Researcher: What surface does this nanobody cover on its target, a DUF4878 domain-containing protein? I number each chain sequentially, without an antibody scheme.

Target: MTSCGGGGNTPKAVAEKAVKCLQDKDYDKFADLVYMKVKEGEDPEAGKKMLSGMMQGKADKMYEKKGGIKSYEALSEQIDESGESAVVKMKIMYGDGSDKEDDIKLKKDEQGNWKIDMGK

Starting binder: QVQLQESGGGLVQAGGSLRLSCAASERTGRILMSGWYRQAPGKEREFVATIDSFGNTDYADSVKGRFTISRDNAKNTVYLQMNSLKPEDTAVYYCAAIFNEDSTLYLYWGQGTQVTVSS

Structure prediction before any mutation:
């Protein structure tokens, strides 16, 4: 993919897109990929901006101290029996040569789109 | 429903200090992230500070070194200590929290509290 926001609607594709957004520092697009409910009548864009801002602060400290996200690879994808939840194991390589394996949880939203599940 | 209530705003001279409070109706242990945002007239709402459930904090560049976010879980309250205030800090300050309830993230906002910094 050439930019953040591409790819299909599978747990693996969405997880890769999410890491690509962090790599590209596109926290607004990252926030679009996160499953979050907003109370009826509240502005959903304000909620996305809040999450984007929180992720920007966190990511700038975590990833930029390590030289940024250099590369990433999905190691596995497991979709549960219901077809509504999934886990993607992701290996993330940083610019300083360190790496981390992370389990990225996903669930389907009400429109059938896979979203990052930052809950439990 | 979760409710967030800000307090501590007001009028202060440049160089002064204020401490904002944001009380939640739910225990803070269910809060994934808490934050402070502000909106000046004619501008978009902007990020000020965040604190996550592990106590990690972050700040907008414009407030680093002057503002401190903190949490008191026993009181279900998040604070913003604002020191060395400048006229540019004049805004409505909003508390926000992302709650993890029953495996679903929910976003709640407070009503806002006015901070006015005069020269």
């Amino acid at each position: 993919m050439t930019s953040c926001g591409g790819g299909g609607n599978t747990p693996k594709a969405v997880a890769e897109k999410a890491v690509k957004c962090l790599q590209d520092k596109d926290y607004d697009k990252f926030a679009d990929l996160v499953y979050m409910k907003v109370k009826e009548g509240e502005d959903p864009e304000a909620g996305k901006k809040m999450l984007s801002g929180m992720m920007q602060g966190k990511a700038d400290k975590m990833y930029e101290k390590k030289g940024g996200i250099k590369s990433y690879e999905a190691l596995s994808e497991q979709i549960d029996e219901s077809g509504e939840s999934a886990v993607v194991k992701m290996k993330i390589m940083y610019g300083d040569g360190s790496d981390k394996e992370d389990d990225i949880k996903l669930k389907k939203d009400e429109q059938g789109n896979w979203k990052i599940d930052m809950g439990k | 429903q979760v409710q967030l209530q800000e307090s501590g705003g007001g009028l202060v001279q440049a160089g002064g200090s204020l401490r904002l409070s944001c009380a939640a109706s739910e225990r803070t242990g269910r809060i994934l992230m808490s934050g402070w945002y502000r909106q000046a007239p004619g501008k978009e709402r902007e990020f000020v500070a965040t604190i996550d459930s592990f106590g990690n904090t972050d700040y907008a560049d414009s407030v680093k070194g002057r503002f401190t976010i903190s949490r008191d879980n026993a009181k279900n309250t998040v604070y913003l200590q604002m020191n060395s205030l400048k006229p540019e800090d004049t805004a409505v300050y909003y508390c926000a929290a992302i709650f993890n309830e029953d495996s679903t993230l929910y976003l709640y906002w407070g009503q806002g509290t006015q901070v006015t910094v005069s020269s």

Modeller: It covers a methionine-rich helical face and neighbouring loops dotted with lysines. Every structure and outcome here comes from computation, with nothing measured in an assay.

Researcher: Would L32V+D58R+T104L+L107R in the binder tighten or loosen its grip?

Modeller: Loosen it greatly, by prediction. Binder L107 starts against target M36, G47 and M50, and T104 against target Y35 and K37, while the other two only graze the surface. The mutant has no reliable pose. Putting charge into L107's nonpolar surroundings may hurt, but the four substitutions cannot be separated.

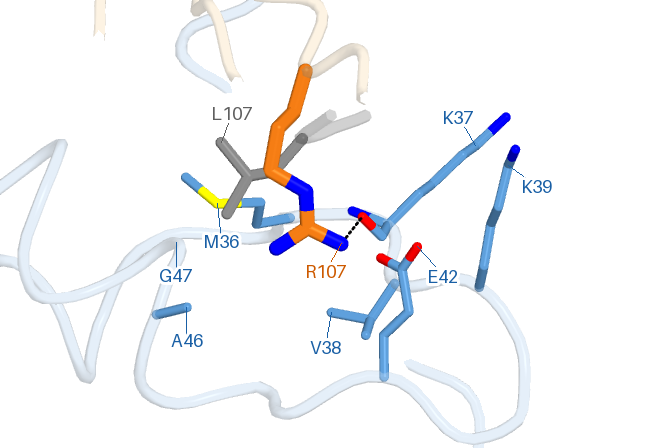
Binder L107R near target M36, K37 and G47, with the old side chain gray, the new one orange and target residues blue. The close-ups each come from a single predicted structure, whose polar contacts are dashed; the text counts only contacts that most of the models share.

Researcher: Give a verdict on Y106D: tighter, looser or the same?

Modeller: Looser, as modelled. Binder Y106 lies against target K37, and the mutant cannot be placed with confidence. Aspartate might seem a natural partner for lysine, but a larger side chain covering the lysine's hydrocarbon stem may matter more.

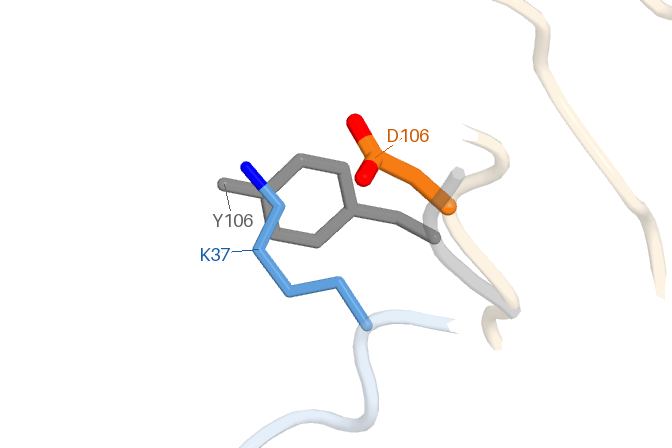
Binder Y106D beside target K37.

Researcher: What is expected of G35T relative to the running best?

Modeller: Likely comparable, so it is not kept. Glycine only brushes target M50, whereas threonine rests on it. However, binder Y37 loses its packing on that methionine and Q1 leaves target K39, so the gain and losses may cancel.

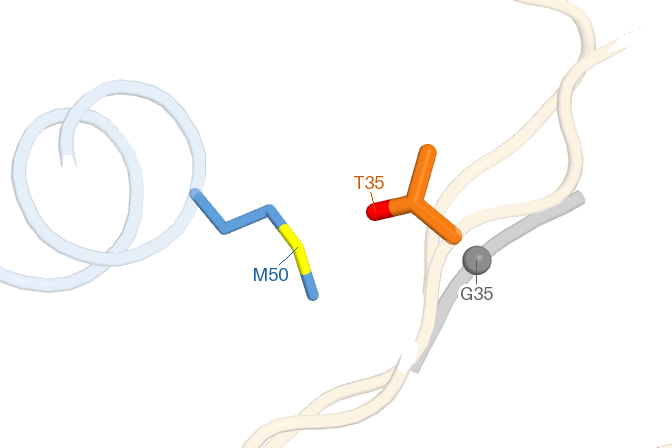
Binder G35T beside target M50, with the old binder laid onto the new pose.

Researcher: Is the binder improved by T104R?

Modeller: It appears not; predicted binding worsens. Threonine sits against target Y35 and K37, and with arginine no dependable pose emerges. A long, positive side chain probably sits badly near target K37 and K107.

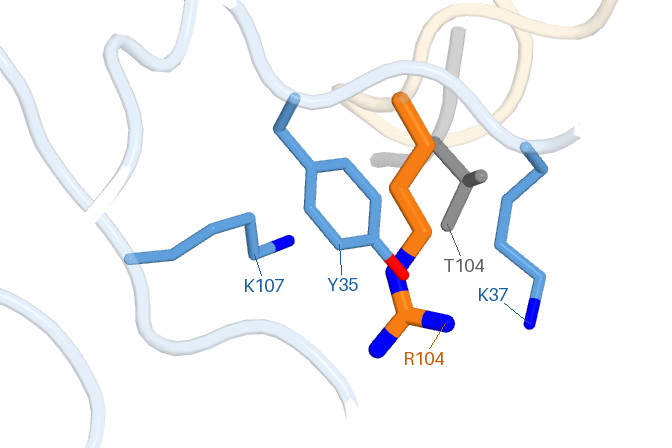
Binder T104R among target Y35, K37 and K107.

Researcher: Is A97S+S103T+Y106L+L107I better, worse or the same?

Modeller: Worse, in the prediction. Originally, binder A97 grazes target M50, S103's backbone hydrogen-bonds to target K107, and Y106 and L107 both engage target K37. The mutant's placement is uncertain. Even mild changes of shape may disturb this stretch of CDR3, the third binding loop, though no single substitution can be blamed.

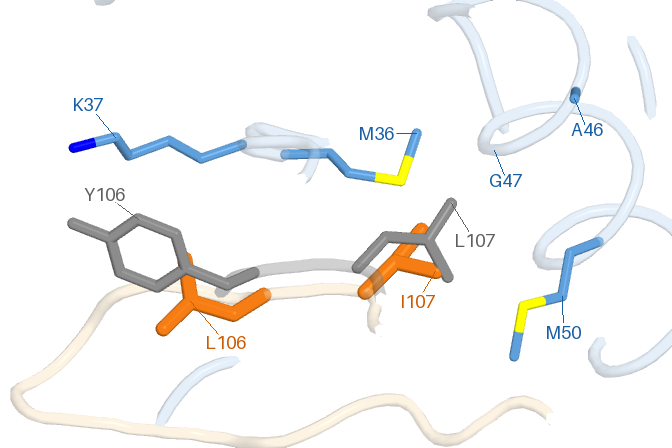
Binder L107I and Y106L near target M36, K37 and M50.

Researcher: Would N100D tighten or loosen the grip?

Modeller: Neither, the prediction suggests, so asparagine stays. Both residues rest on target G119. Binder D100 and S103 gain hydrogen bonds to the backbone of target K120, but such bonds may merely replace ones made with water.

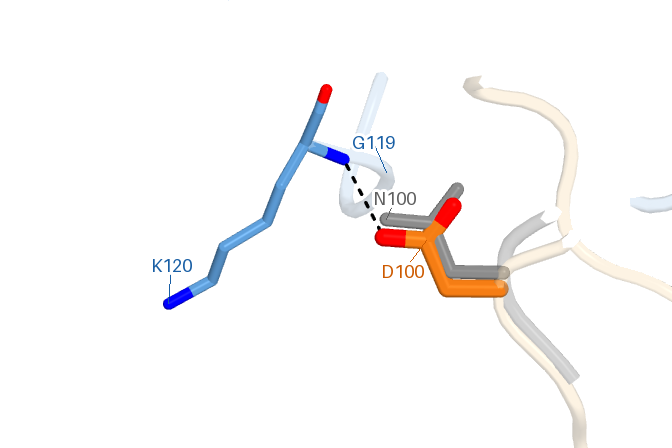
Binder N100D beside target G119 and K120.

Researcher: Your verdict on G35F+D58E+S103N+L105A?

Modeller: Far looser, as computed. Binder L105 nestles against target M36, M118 and G119 and pairs backbones with target K37. Alanine would give up most of that packing, and phenylalanine at binder position 35 might crowd target M50. Without a trustworthy pose or separate substitutions, both remain guesses.

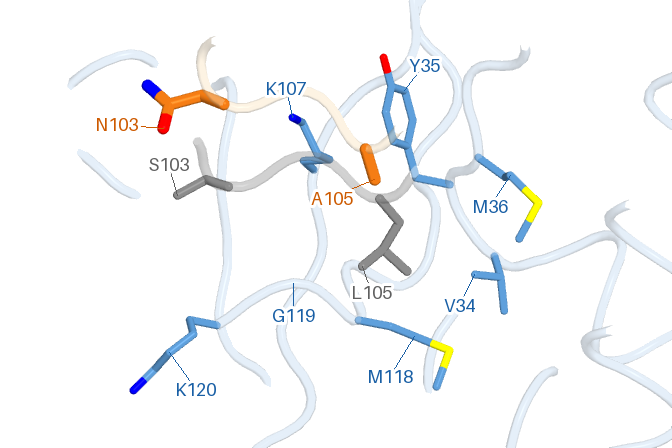
Binder L105A and S103N near target M36, K107, M118 and G119.

Researcher: Report the expected outcome of S34G+G35E+T50V+I98Y.

Modeller: Likely severely impaired. Binder I98 fits against target M36, M50 and L51, G35 skims M50, and the other two make no steady contact. No convincing pose remains. A bulky tyrosine or a charged glutamate could each disrupt this oily patch.

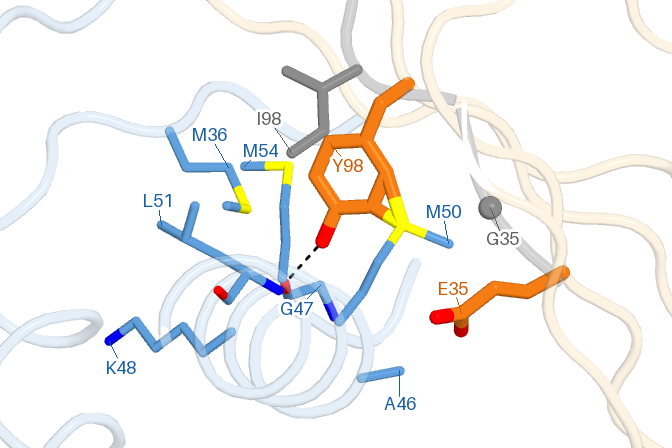
Binder I98Y and G35E near target M36, M50, L51 and M54.

Researcher: Does L105Y improve the binder?

Modeller: It appears not; modelled binding weakens. Leucine lies against target M36, M118 and G119, while the tyrosine mutant has no clear placement. I infer that this spot suits a moderate aliphatic side chain better than a long ring with a polar tip.

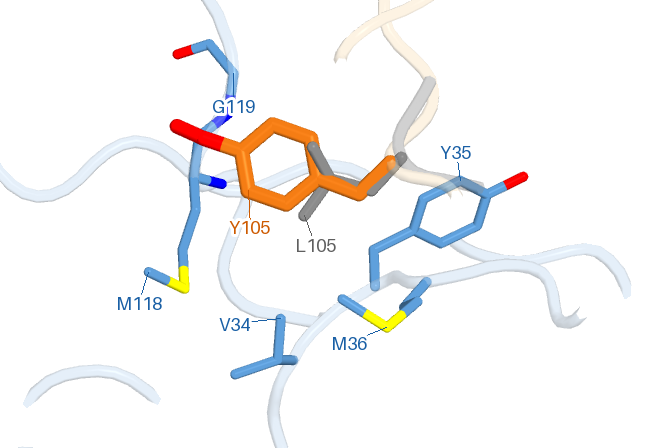
Binder L105Y near target M36, M118 and G119.

Researcher: Is I98H better, worse or the same as the running best?

Modeller: Much worse, by prediction, so the starting design remains the running best. Isoleucine touches target M36, M50 and L51, and this substitution alone leaves the complex without a reliable pose. Histidine's polar nitrogens probably find no partners among those nonpolar side chains.

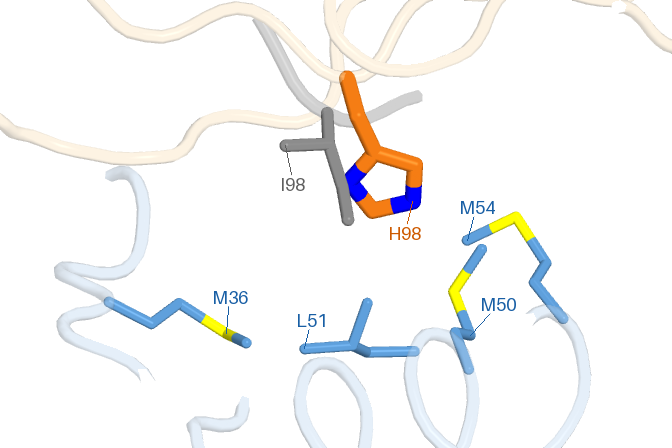
Binder I98H among target M36, M50, L51 and M54.

Researcher: Would M33V tighten or loosen the hold?

Modeller: Tighten it, as modelled, making this the running best. Methionine contacts target M54, whereas valine contacts both M50 and M54. Binder Y37, D52 and F54 gain packing on target A46, M54 and K58 respectively, although Q1 leaves target K39. The shorter side chain may let the surfaces settle closer.

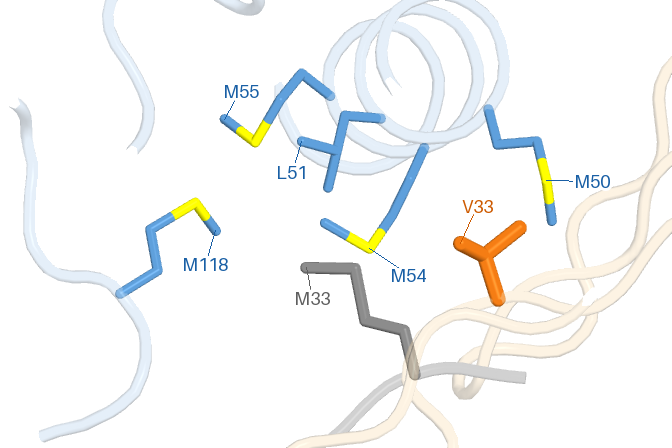
Binder M33V near target M50, L51 and M54.

Researcher: Tighter, looser or the same with L107F?

Modeller: Tighter, by prediction, and it is carried forward. In the running best, leucine touches target V38 and G47. Phenylalanine keeps those and the backbone bond to target K37, and also reaches M36, A46 and M50. Binder T50 now meets target M50 too. The broad ring seems to fill this nonpolar space more fully.

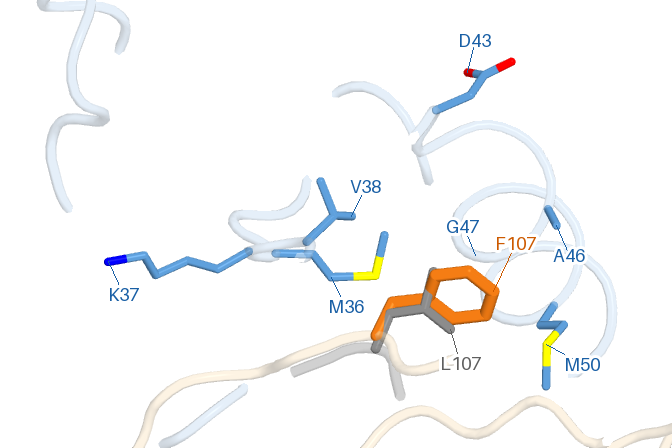
Binder L107F among target M36, V38, A46, G47 and M50.

Researcher: What is the expected outcome of S53D+F54D+D58K+S103R?

Modeller: Likely improved, and it becomes the running best. Binder S53 has no steady contact and F54 leans on target K58; as aspartates, both form salt bridges with that lysine, as does binder D52. The binder's new K58 meets target G53 and hydrogen-bonds to Q56. Binder R103 rests on target K120 and bonds through its backbone to target K107, both of which serine only skims. Matching charges is a plausible reason, but no substitution is isolated.

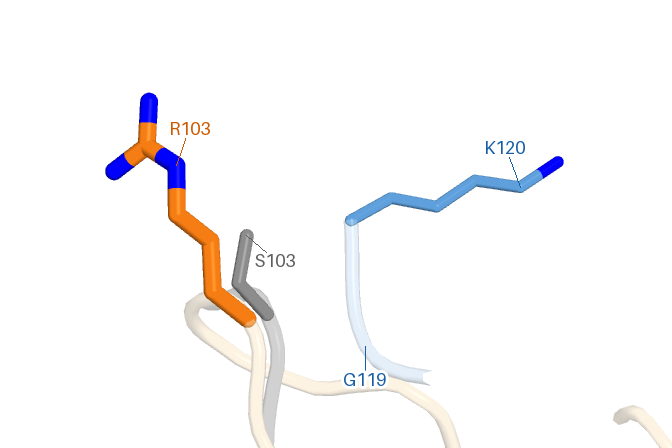
Binder S103R beside target G119 and K120.

Researcher: Is that binder improved by R30S+S34G+R103G+Y106H?

Modeller: It appears not; predicted binding hardly changes, and the set is not kept. R30S removes a positive charge near target K120, while R103G gives up packing on it, so these may offset each other. Binder G34 still grazes target M50, and H106 lies against target K37 as tyrosine does.

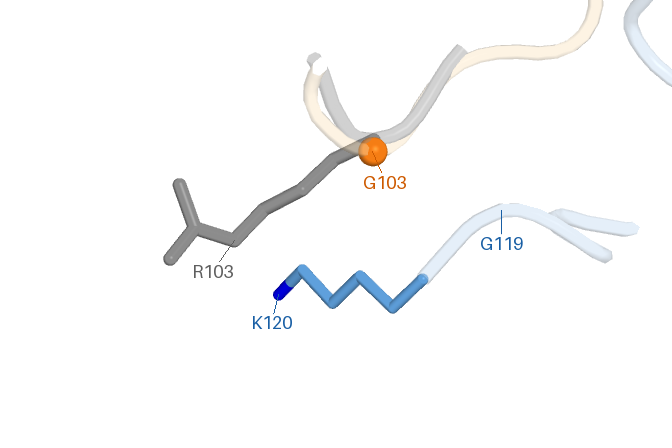
Binder R103G beside target G119 and K120.

Researcher: Is T28N+R30S+F99I+R103G better, worse or the same?

Modeller: About the same, as computed, so the running best stands. Binder positions 28 and 99 have no steady contact before or after. The like charge and the packing at target K120 both go again, as do hydrogen bonds from binder N100 and T104. Glycine keeps the backbone bond to target K107, and arginine at binder position 103 looks dispensable in this combination.

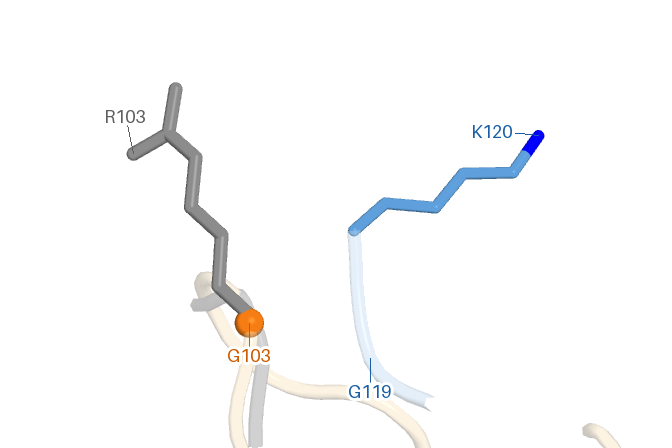
Binder R103G in this mutant, with target G119 and K120.

Researcher: Would T50I+D52E+Y106V+F107R tighten or loosen the grip?

Modeller: Loosen it sharply, in the prediction. Binder R107 gains a salt bridge to target E42 and bonds to the target backbone, but loses the ring's packing on A46, G47 and M50. Binder positions 52 and 54 lose their bridges to target K58, and N56 leaves target K61. The new contacts apparently cannot repay these losses, whichever substitution matters most.

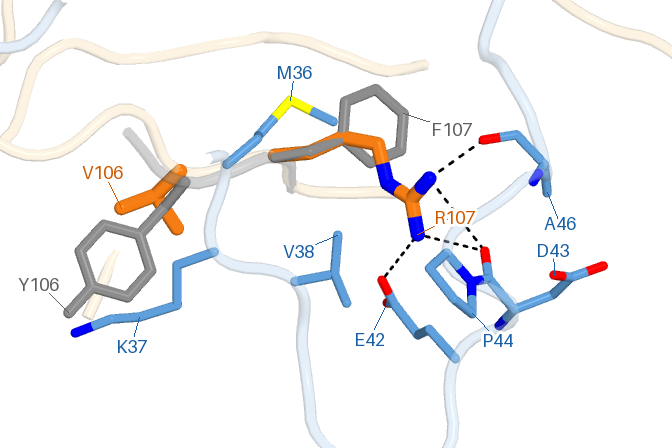
Binder F107R and Y106V near target M36, K37, E42 and A46.

Researcher: Give a verdict on R30H+T50L+D52T+T104R.

Modeller: Much looser, as modelled. T50L trades contact with target M50 for G53, and D52T loses the bridge to target K58. T104R gives up packing on target Y35 and K37 and replaces a hydrogen bond to target K107 with a close approach of like charges. That fits the result for T104R alone, though the other substitutions may add to the damage.

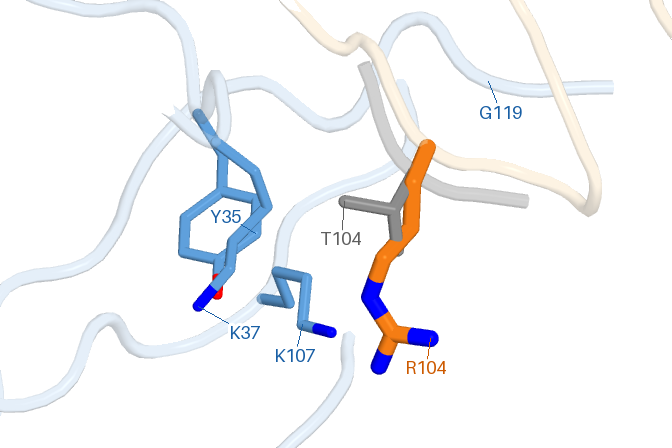
Binder T104R near target Y35, K37, K107 and G119.

Researcher: Report the expectation for S34G+N56D+F99I+Y106H.

Modeller: Likely improved, and all four are carried forward. N56D turns a hydrogen bond with target K61 into a salt bridge, while the other three positions keep their roles. Binder Y37 and A96 gain packing, although D52 loses its bridge, R103 its backbone bond and F107 its contact with target V38. Only N56D is absent from the earlier neutral mutants, which is suggestive but does not isolate it.

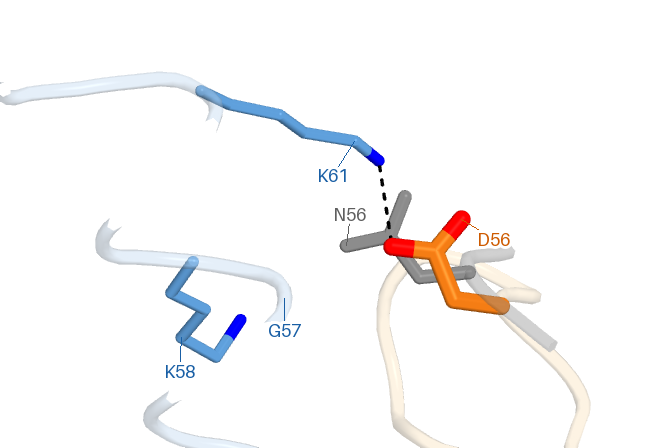
Binder N56D near target G57, K58 and K61.

Researcher: Does G34A+D56G+R103G+F107L improve on that?

Modeller: It appears not; computed binding worsens. D56G removes the bridge to target K61, R103G loses packing on target K120, and F107L withdraws from target M36, A46 and M50. Binder position 34 still only skims the surface. Reversing the favourable L107F plausibly contributes, but its share is unknown.

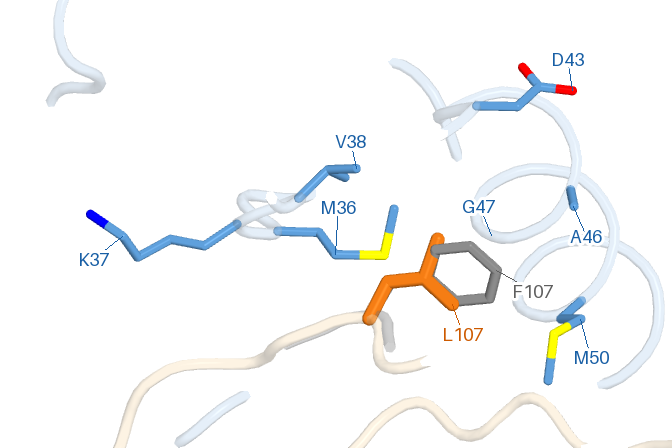
Binder F107L among target M36, V38, A46, G47 and M50.

Researcher: Which design comes out best overall?

Modeller: The one carrying M33V+S34G+S53D+F54D+N56D+D58K+F99I+S103R+Y106H+L107F. It is predicted to bind far better than the start, with a confidently modelled interface.

Final binder: QVQLQESGGGLVQAGGSLRLSCAASERTGRILVGGWYRQAPGKEREFVATIDDDGDTKYADSVKGRFTISRDNAKNTVYLQMNSLKPEDTAVYYCAAIINEDRTLHFYWGQGTQVTVSS

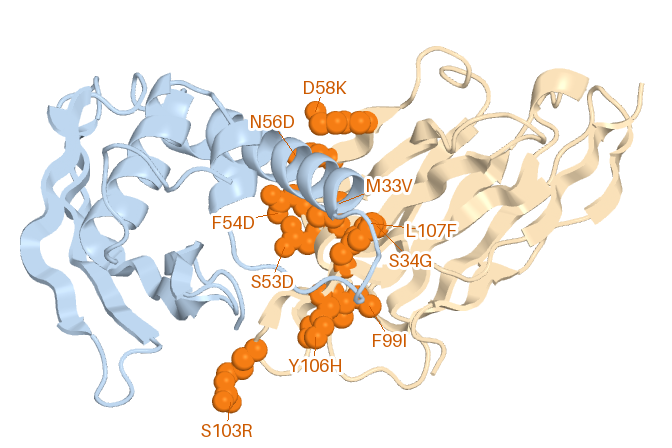
The whole final complex, with the target pale blue, the binder pale orange and side chains that differ from the start as orange spheres.

Researcher: What does this target want from a binder?

Modeller: The predictions favour a well-fitted nonpolar centre over target M36, M50, L51 and M54. In the binder, that means a compact valine at 33, isoleucine at 98, leucine at 105 and phenylalanine at 107, with the last two pairing their backbones with target K37. Beside them, they favour a small threonine at 104 and a ring, tyrosine or histidine, at 106. At the edge, they favour designs with an acidic second binding loop, where binder D53 and D54 face target K58 and D56 faces target K61, although those substitutions only come in groups.

They argue against histidine at binder position 98, arginine at 104, tyrosine at 105 and aspartate at 106. Arginine at 107 is also suspect, since both combinations containing it fare very poorly. Extra hydrogen bonds alone bring no clear predicted gain, and added charge seems useful where it meets an opposite charge and leaves the nonpolar packing intact.